Shaping a minibinder against a Lentisphaera GST N-terminal domain-containing protein

A tyrosine sits on a loop of our target, offering both a broad aromatic ring and a hydroxyl group. The target is a GST N-terminal domain-containing protein from Lentisphaera, possibly just one domain of it.

Here is its sequence: MLELKLYSSNGCPFCRKVTSFMSSNGIELDVEDPYSNRDAMSTFKKLTGKTQVPCLMINGKPMHESDDIINWLRGEFL

We begin with this 73-residue minibinder: QAKKKKAKSKGSKEQRRELRMFRSFARSLKRSLKEKLNEEDLRWLIEAIKEDYMEDFGFDEETAEEIIEEVLR

Predicted complex (target, then binder):
Amino acid sequence: MLELKLYSSNGCPFCRKVTSFMSSNGIELDVEDPYSNRDAMSTFKKLTGKTQVPCLMINGKPMHESDDIINWLRGEFL
Amino acid sequence: QAKKKKAKSKGSKEQRRELRMFRSFARSLKRSLKEKLNEEDLRWLIEAIKEDYMEDFGFDEETAEEIIEEVLR
């Protein structure tokens, strides 16, 4: 079973690129904003080693870079 | 990119570009998060992001702190 979670914050243009792609193609994922409070950010940095968004967690492994994320989603859902 | 190769750490065109990107990002975060985070937590977040930019790109910390103060003003 594939477990996916997108870490995304609306203040980031690259995040909006990913979420716009998802919306345009009917892709729905669990989405969390790691910048929404201090605890969320601390947990995110512990999990990924970075503050960078967007980040797609694929079975617990982080994928950064919006273009890489979009290409992965395209291959998996389209 | 979980691990990027060490960039040339110089006061250079690349560093000035990265500082501009950091400023723009910090301003965008303030706009999107100001109603969700108090000022202390917003500052803490932007400081944490600054540390990642400095680790990756090596730009001047004093300049980055001035940017944070400007954004949060």

Every structure and every effect on binding described here is computed rather than measured. A script chooses the substitutions, and each candidate is compared with its parent, the best design so far.

The first candidate is p.Ser28Asn + p.Asn38Ser. In binder helix 2, Ser28 lies against target Gly11 and hydrogen-bonds to its backbone, while the binder's loop residue Asn38 has no steady partner. The modelled interaction gets weaker, and the binder cannot be placed reliably. Asparagine may be too long for serine's spot, though the substitutions are not tested separately.

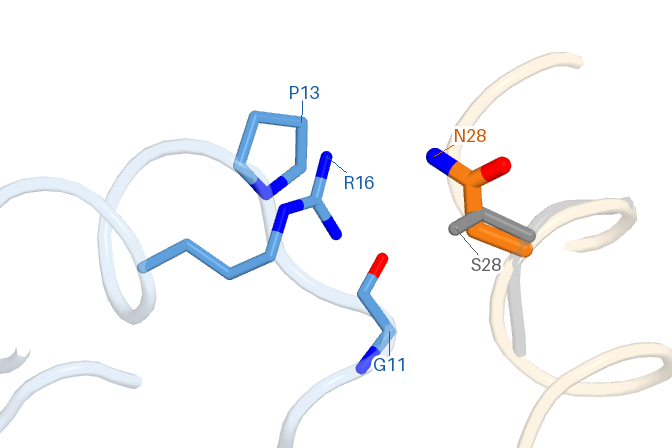
Here p.Ser28Asn is overlaid on the parent's pose near target Gly11, Pro13 and Arg16, with the old side chain gray, the new one orange and target residues blue. Each close-up shows one of several predicted models, with close polar atoms joined by dashes; only those that persist from model to model count as bonds in the text.

Next comes p.Leu29Phe + p.Leu33Ser, in helix 2. Both leucines touch target Tyr35, our loop tyrosine, and Leu29 also meets target Gly11. The result is a weaker modelled interaction with an uncertain pose. Crowding by phenylalanine or the loss of a nonpolar side chain could be responsible.

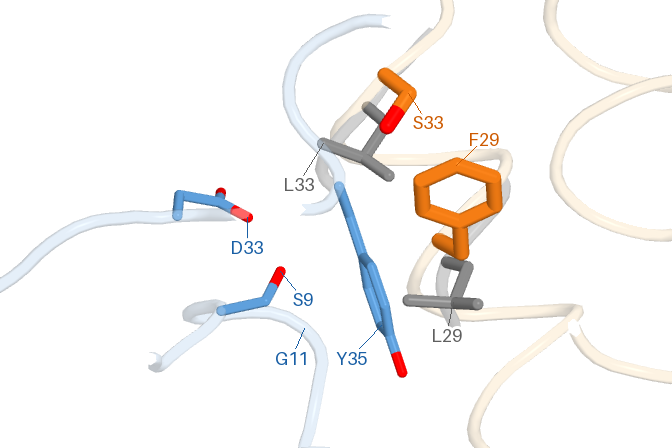
The pair p.Leu29Phe + p.Leu33Ser appears with target Ser9, Gly11, Asp33 and Tyr35.

With p.Leu37His, we change a binder loop residue that rests on target Ser36 and Asn37. The modelled interaction weakens. No dependable pose emerges, so we can only suspect that a polar ring fits less well than leucine.

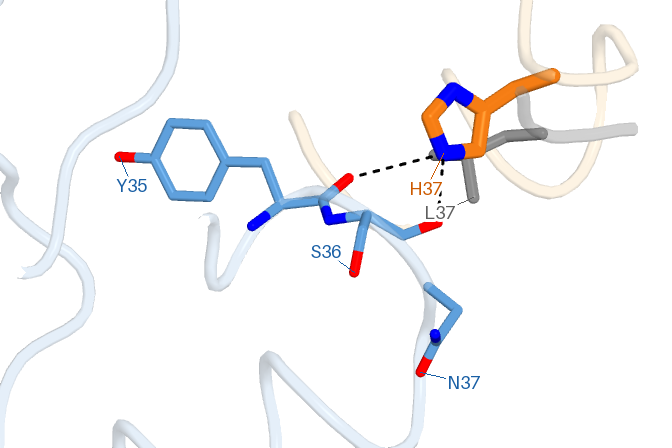
Target Tyr35, Ser36 and Asn37 accompany p.Leu37His.

Now consider p.Leu45Ile, in helix 3, where leucine contacts target Tyr35 and Met41. The modelled interaction gets much stronger, and this candidate becomes the parent. Isoleucine keeps the same partners. Elsewhere, binder Ser32 gains a hydrogen bond to the target's Gly11 backbone and binder Glu40 a salt bridge to target Arg38, while binder Leu33 and Leu37 release target Tyr35 and Asn37, respectively. Branching closer to the backbone may seat the helices more favorably.

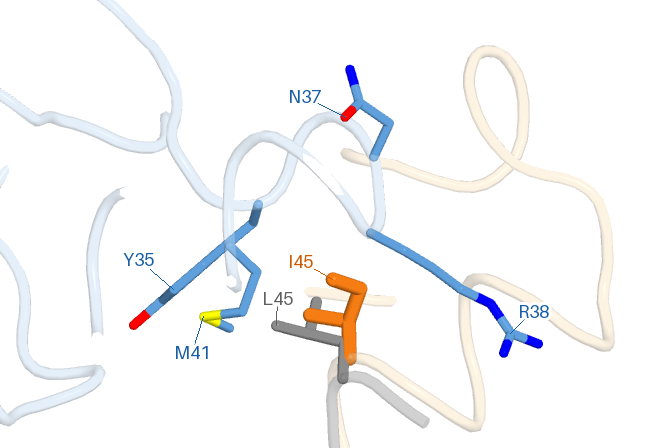
Here p.Leu45Ile is shown among target Tyr35, Asn37, Arg38 and Met41.

One turn along, p.Ile49Val shortens a side chain that also touches target Tyr35 and Met41. This leaves the modelled interaction much weaker. Valine keeps Tyr35 but trades Met41 for target Thr51, and helix 2 loses contacts with target Gly11 and Cys12. A single missing carbon seems enough to shift the whole binder.

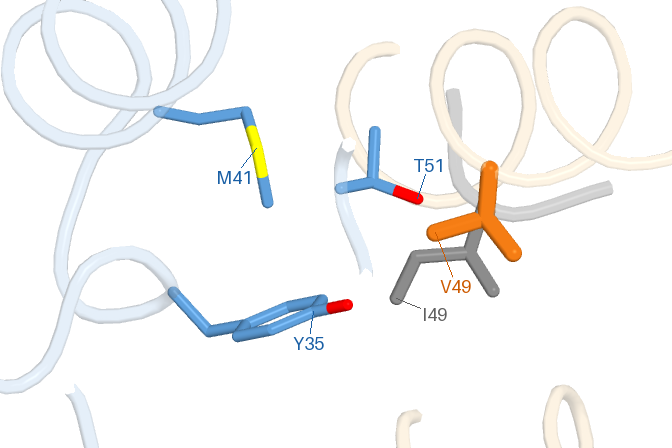
The view of p.Ile49Val includes target Tyr35, Met41 and Thr51.

The candidate p.Ser28His replaces the serine bonded to the backbone of target Gly11. The modelled interaction weakens sharply. Histidine still touches the glycine, but the hydrogen bond is gone, and binder Leu29 and Ser32 lose their hold there too. The ring probably obstructs a close approach.

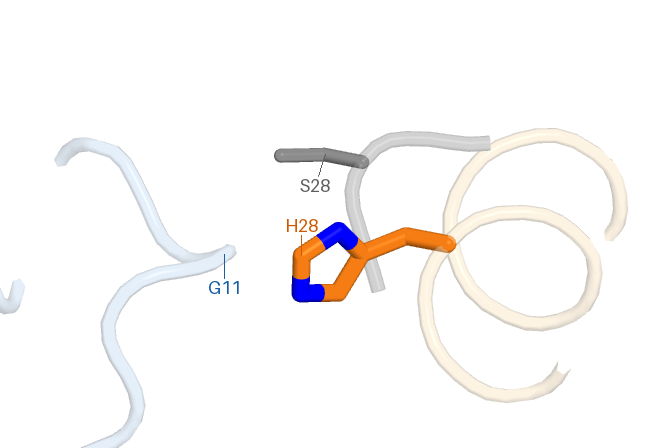
Target Gly11 is drawn beside p.Ser28His.

What about p.Ser28Thr, which puts another hydroxyl side chain in place of that same partner of target Gly11? The modelled interaction gets much weaker. Threonine touches the glycine without hydrogen-bonding, and binder Leu29 and Ser32 again disengage from it. A hydroxyl alone is apparently insufficient, perhaps because the added methyl spoils its aim.

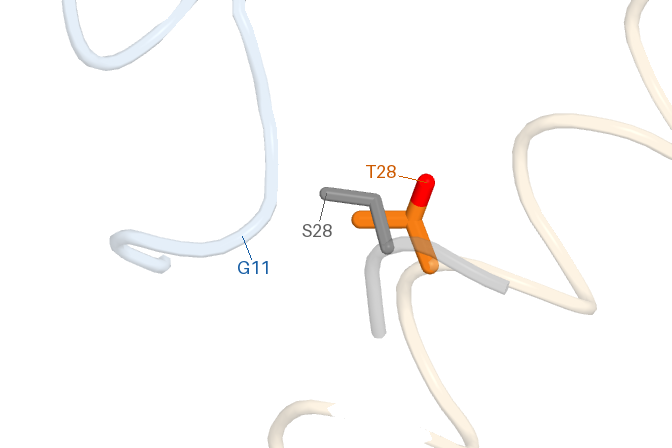
This close-up shows p.Ser28Thr with target Gly11.

In p.Leu29Ile + p.Ala48Met, the outgoing leucine contacts target Gly11 and Tyr35, and the alanine, in helix 3, just grazes target Met41 and Thr51. We get a stronger modelled interaction and carry both substitutions forward. Ile29 keeps leucine's partners, and Met48 lies against target Met41 and Lys45. Binder Leu33 regains target Tyr35, while binder Ile49 leaves target Met41. Methionine plausibly fills space that alanine leaves empty, but either substitution could supply the gain.

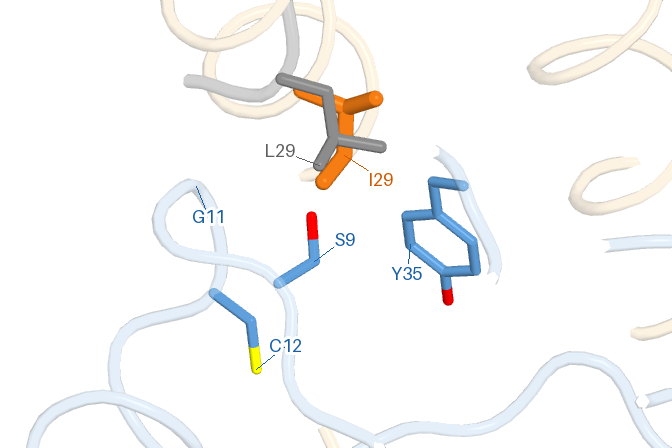
Here p.Leu29Ile appears with target Ser9, Gly11, Cys12 and Tyr35.

On this parent we try p.Ile29Trp + p.Trp44Glu. Ile29 touches target Gly11 and Tyr35, and Trp44, in helix 3, covers target Arg38 and Met41. The modelled interaction becomes far weaker, with no trustworthy pose. A large ring may crowd the first site, while glutamate probably cannot replace tryptophan's broad surface at the second.

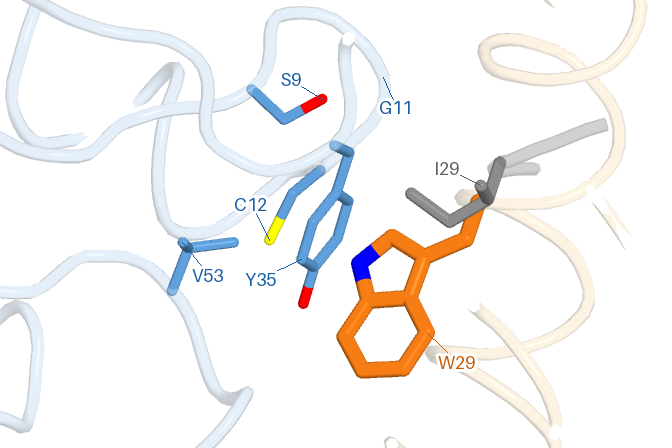
Target Ser9, Gly11, Cys12, Tyr35 and Val53 are drawn with p.Ile29Trp.

The substitution p.Phe25Met removes a helix 2 ring that lies against target Cys12 and Tyr35. A much weaker modelled interaction follows. Methionine retains only Cys12, and at target Gly11, binder Ser28 gains packing while binder Ile29 loses it. A flexible chain seems a poor replacement for a flat ring beside the tyrosine.

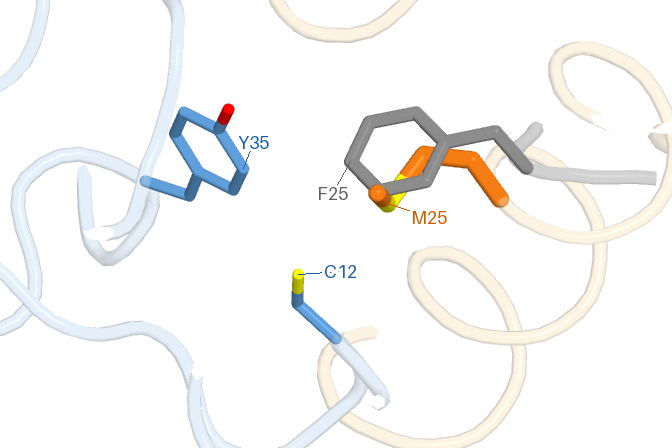
We see p.Phe25Met with target Cys12 and Tyr35.

At the binder's N terminus and in helix 1, p.Gln1Ile + p.Lys4Tyr changes residues with no lasting target contact. The modelled interaction gets weaker. Neither new residue engages the target steadily, so the contacts do not explain this result.

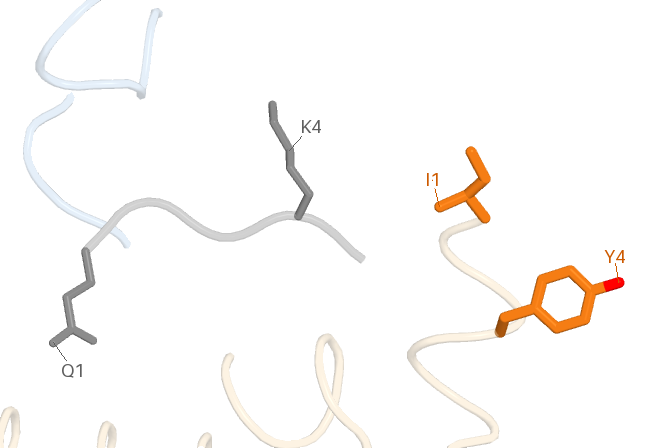
For p.Gln1Ile + p.Lys4Tyr, the parent is overlaid on the new pose, with no target residue near enough to draw.

Next is p.Ile29Met + p.Asp41Ser. The isoleucine meets target Gly11 and Tyr35, and the aspartate, in helix 3, forms a salt bridge with target Arg38. Together they make the modelled interaction much weaker. Methionine keeps those partners and adds target Cys12, while serine merely touches the arginine. Losing the charge pair is a plausible cause, although methionine may contribute.

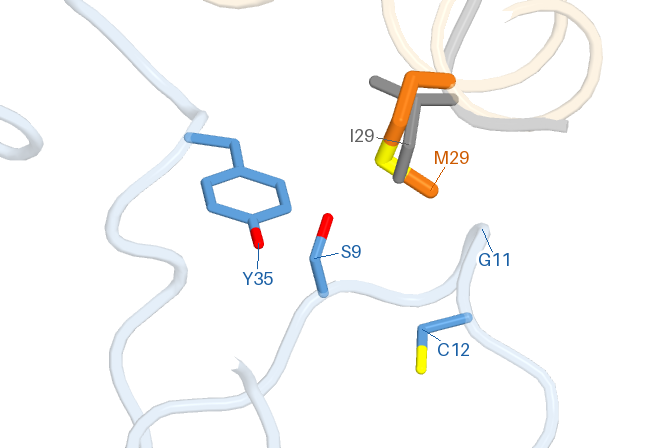
The view of p.Ile29Met includes target Ser9, Gly11, Cys12 and Tyr35.

The candidate p.Lys3Glu + p.Ile29Phe changes a helix 1 lysine with no steady partner and the same isoleucine against target Gly11 and Tyr35. The modelled interaction weakens greatly. Phenylalanine keeps only Tyr35, binder Phe25 loses that tyrosine, and binder Ser32 loses its bond to Gly11. New contacts, from binder Ile49 to target Met41 and a salt bridge from binder Asp56 to target Lys50, do not compensate. The ring may displace its neighbors, though the charge reversal could also matter.

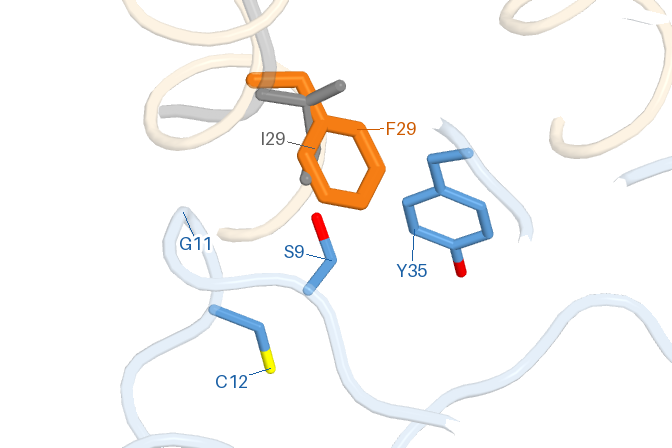
Target Ser9, Gly11, Cys12 and Tyr35 frame p.Ile29Phe.

In p.Leu37Pro + p.Ile49Met, the loop leucine only brushes target Tyr35, Ser36 and Asn37, while the isoleucine sits against Tyr35. The modelled interaction comes out far weaker, and the binder's placement is unresolved. Proline may distort the loop, or methionine may fit poorly against the tyrosine.

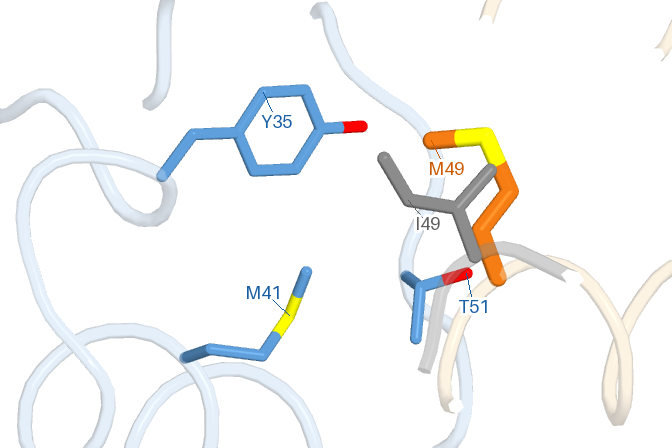
Here p.Ile49Met is drawn with target Tyr35, Met41 and Thr51.

Then p.Gln1Trp + p.Leu37Asn replaces the unengaged terminal glutamine and that same lightly touching leucine. The modelled interaction is much weaker. Tryptophan reaches target Gln52, the new asparagine hydrogen-bonds to the backbone of target Ser36, and binder Leu33 and Ile45 gain contacts nearby. However, binder Ile29 and Ser32 leave target Gly11, and binder Met48 leaves target Met41. The binder seems to trade useful contacts for less useful ones.

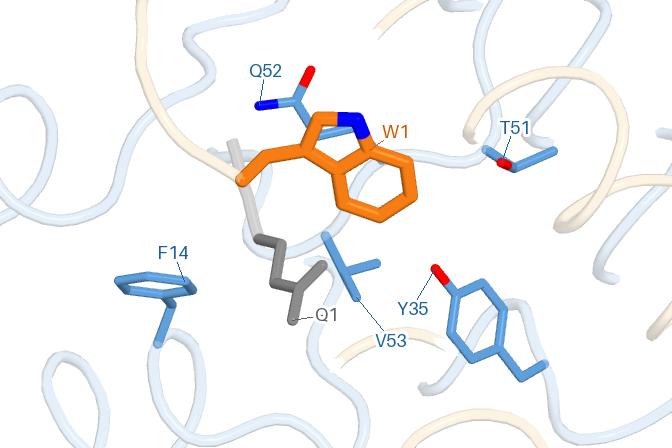
Target Phe14, Tyr35, Thr51, Gln52 and Val53 appear with p.Gln1Trp.

With p.Ser28Tyr, we return to the serine that hydrogen-bonds to target Gly11. The modelled interaction gets far weaker, and the pose is too uncertain to read. As with the other replacements here, the likely trouble is that a larger side chain cannot reproduce serine's close bond.

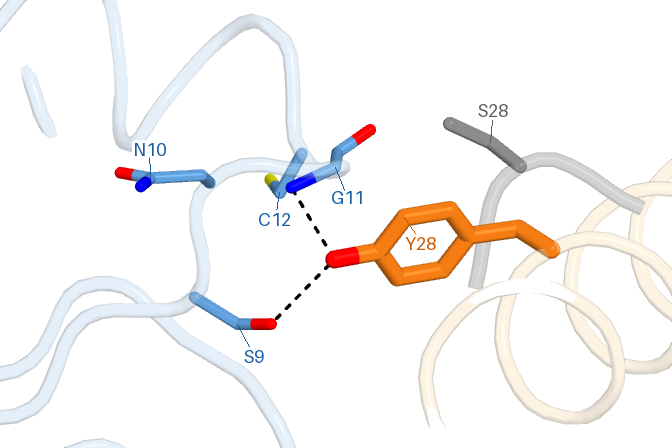
This view shows p.Ser28Tyr with target Ser9, Asn10, Gly11 and Cys12.

Consider p.Ala2Ser + p.Glu40Ala. The helix 1 alanine has no steady partner, and the helix 3 glutamate only skims target Arg38 in this parent. The modelled interaction is essentially unchanged, so the parent stays. The new Ala40 hydrogen-bonds to that arginine through its own backbone, suggesting that the glutamate side chain is dispensable.

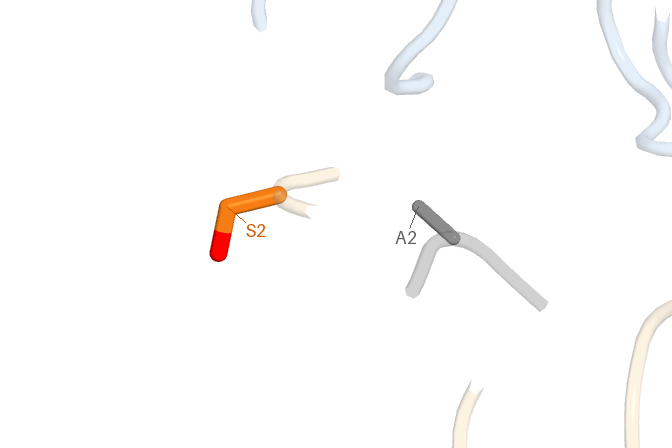
For p.Ala2Ser, the parent is overlaid on the new pose, with no target residue within drawing range.

The pair p.Ser32Tyr + p.Ile46Leu changes a helix 2 serine bonded to the backbone of target Gly11 and a helix 3 isoleucine without steady target contact. The modelled interaction gets stronger, and both substitutions are kept. Tyrosine gives up the hydrogen bond and lies across target Asn10 and Gly11, while leucine remains unengaged. The ring's surface may more than repay the lost bond, though leucine could help within the binder.

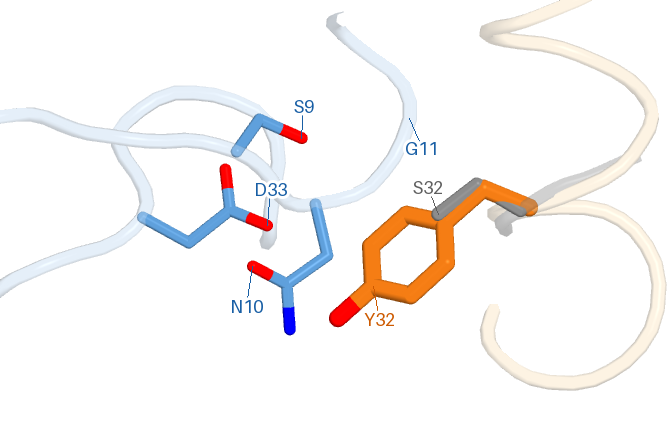
Target Ser9, Asn10, Gly11 and Asp33 accompany p.Ser32Tyr.

In p.Phe25Glu + p.Leu37Pro, the outgoing ring contacts target Cys12 and Tyr35, and the leucine grazes target Tyr35 and Ser36. The modelled interaction becomes much weaker. Glutamate hydrogen-bonds to the tyrosine but loses the ring's packing, while proline keeps leucine's faint contacts. Binder Ile29 leaves target Gly11 as new contacts form at target Ser36, Asn37 and Ser42. A charge probably suits this nonpolar patch poorly, but proline may share the blame.

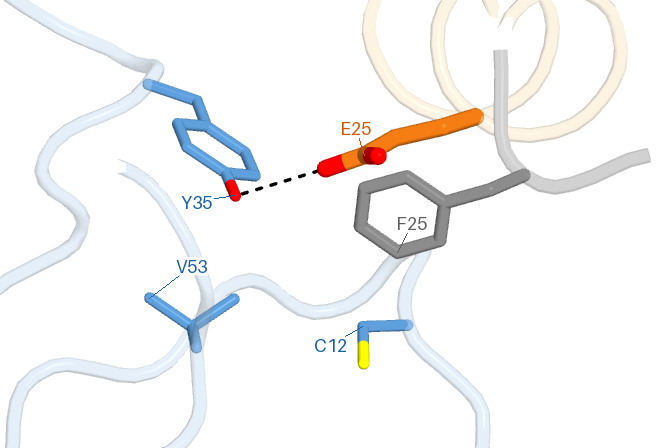
Here p.Phe25Glu is shown with target Cys12, Tyr35 and Val53.

The best design overall therefore carries p.Leu29Ile + p.Ser32Tyr + p.Leu45Ile + p.Ile46Leu + p.Ala48Met. Its modelled interaction is much stronger than the starting design's, and its interface is predicted with confidence.

Its sequence is: QAKKKKAKSKGSKEQRRELRMFRSFARSIKRYLKEKLNEEDLRWILEMIKEDYMEDFGFDEETAEEIIEEVLR

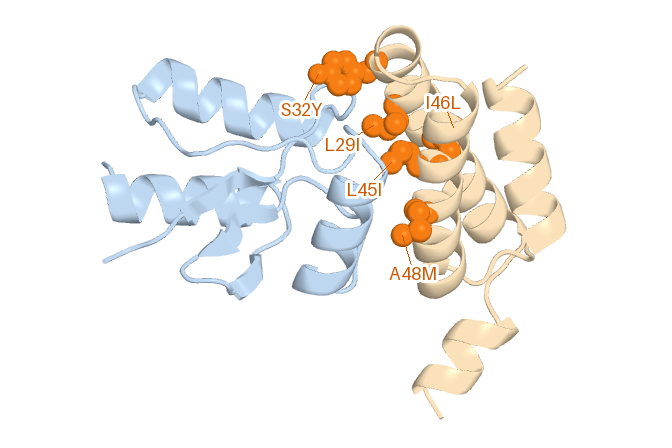
The whole final complex shows the target in pale blue and the binder in pale orange, with side chains that differ from the start as orange spheres.

So what does this target want? The predictions favor a closely fitted nonpolar cradle for its Tyr35, made from binder Phe25, Ile29, Leu33, Ile45 and Ile49. Shape matters: isoleucine does much better than leucine at position 45 and than valine at 49, and phenylalanine much better than methionine at 25. At the target's Gly11 loop, they favor a small serine at binder position 28 to bond with the backbone. Binder Tyr32 covers that loop and binder Met48 reaches target Met41 and Lys45, although each arrives with a second substitution.

Around this core, the favored design keeps Trp44 against target Arg38 and Met41, and Asp41 paired with that arginine. Binder Glu40 also forms a salt bridge there but appears optional. Binder Asp52, never varied, pairs with target Lys45, touches Lys50 and hydrogen-bonds to Thr51.

The predictions argue against enlarging binder Ser28, shortening Ile49, removing the ring of Phe25 or replacing Leu37 with a polar residue. On the less direct evidence of paired substitutions, they also discourage proline at 37, long or aromatic side chains at 29, and giving up Trp44 or Asp41.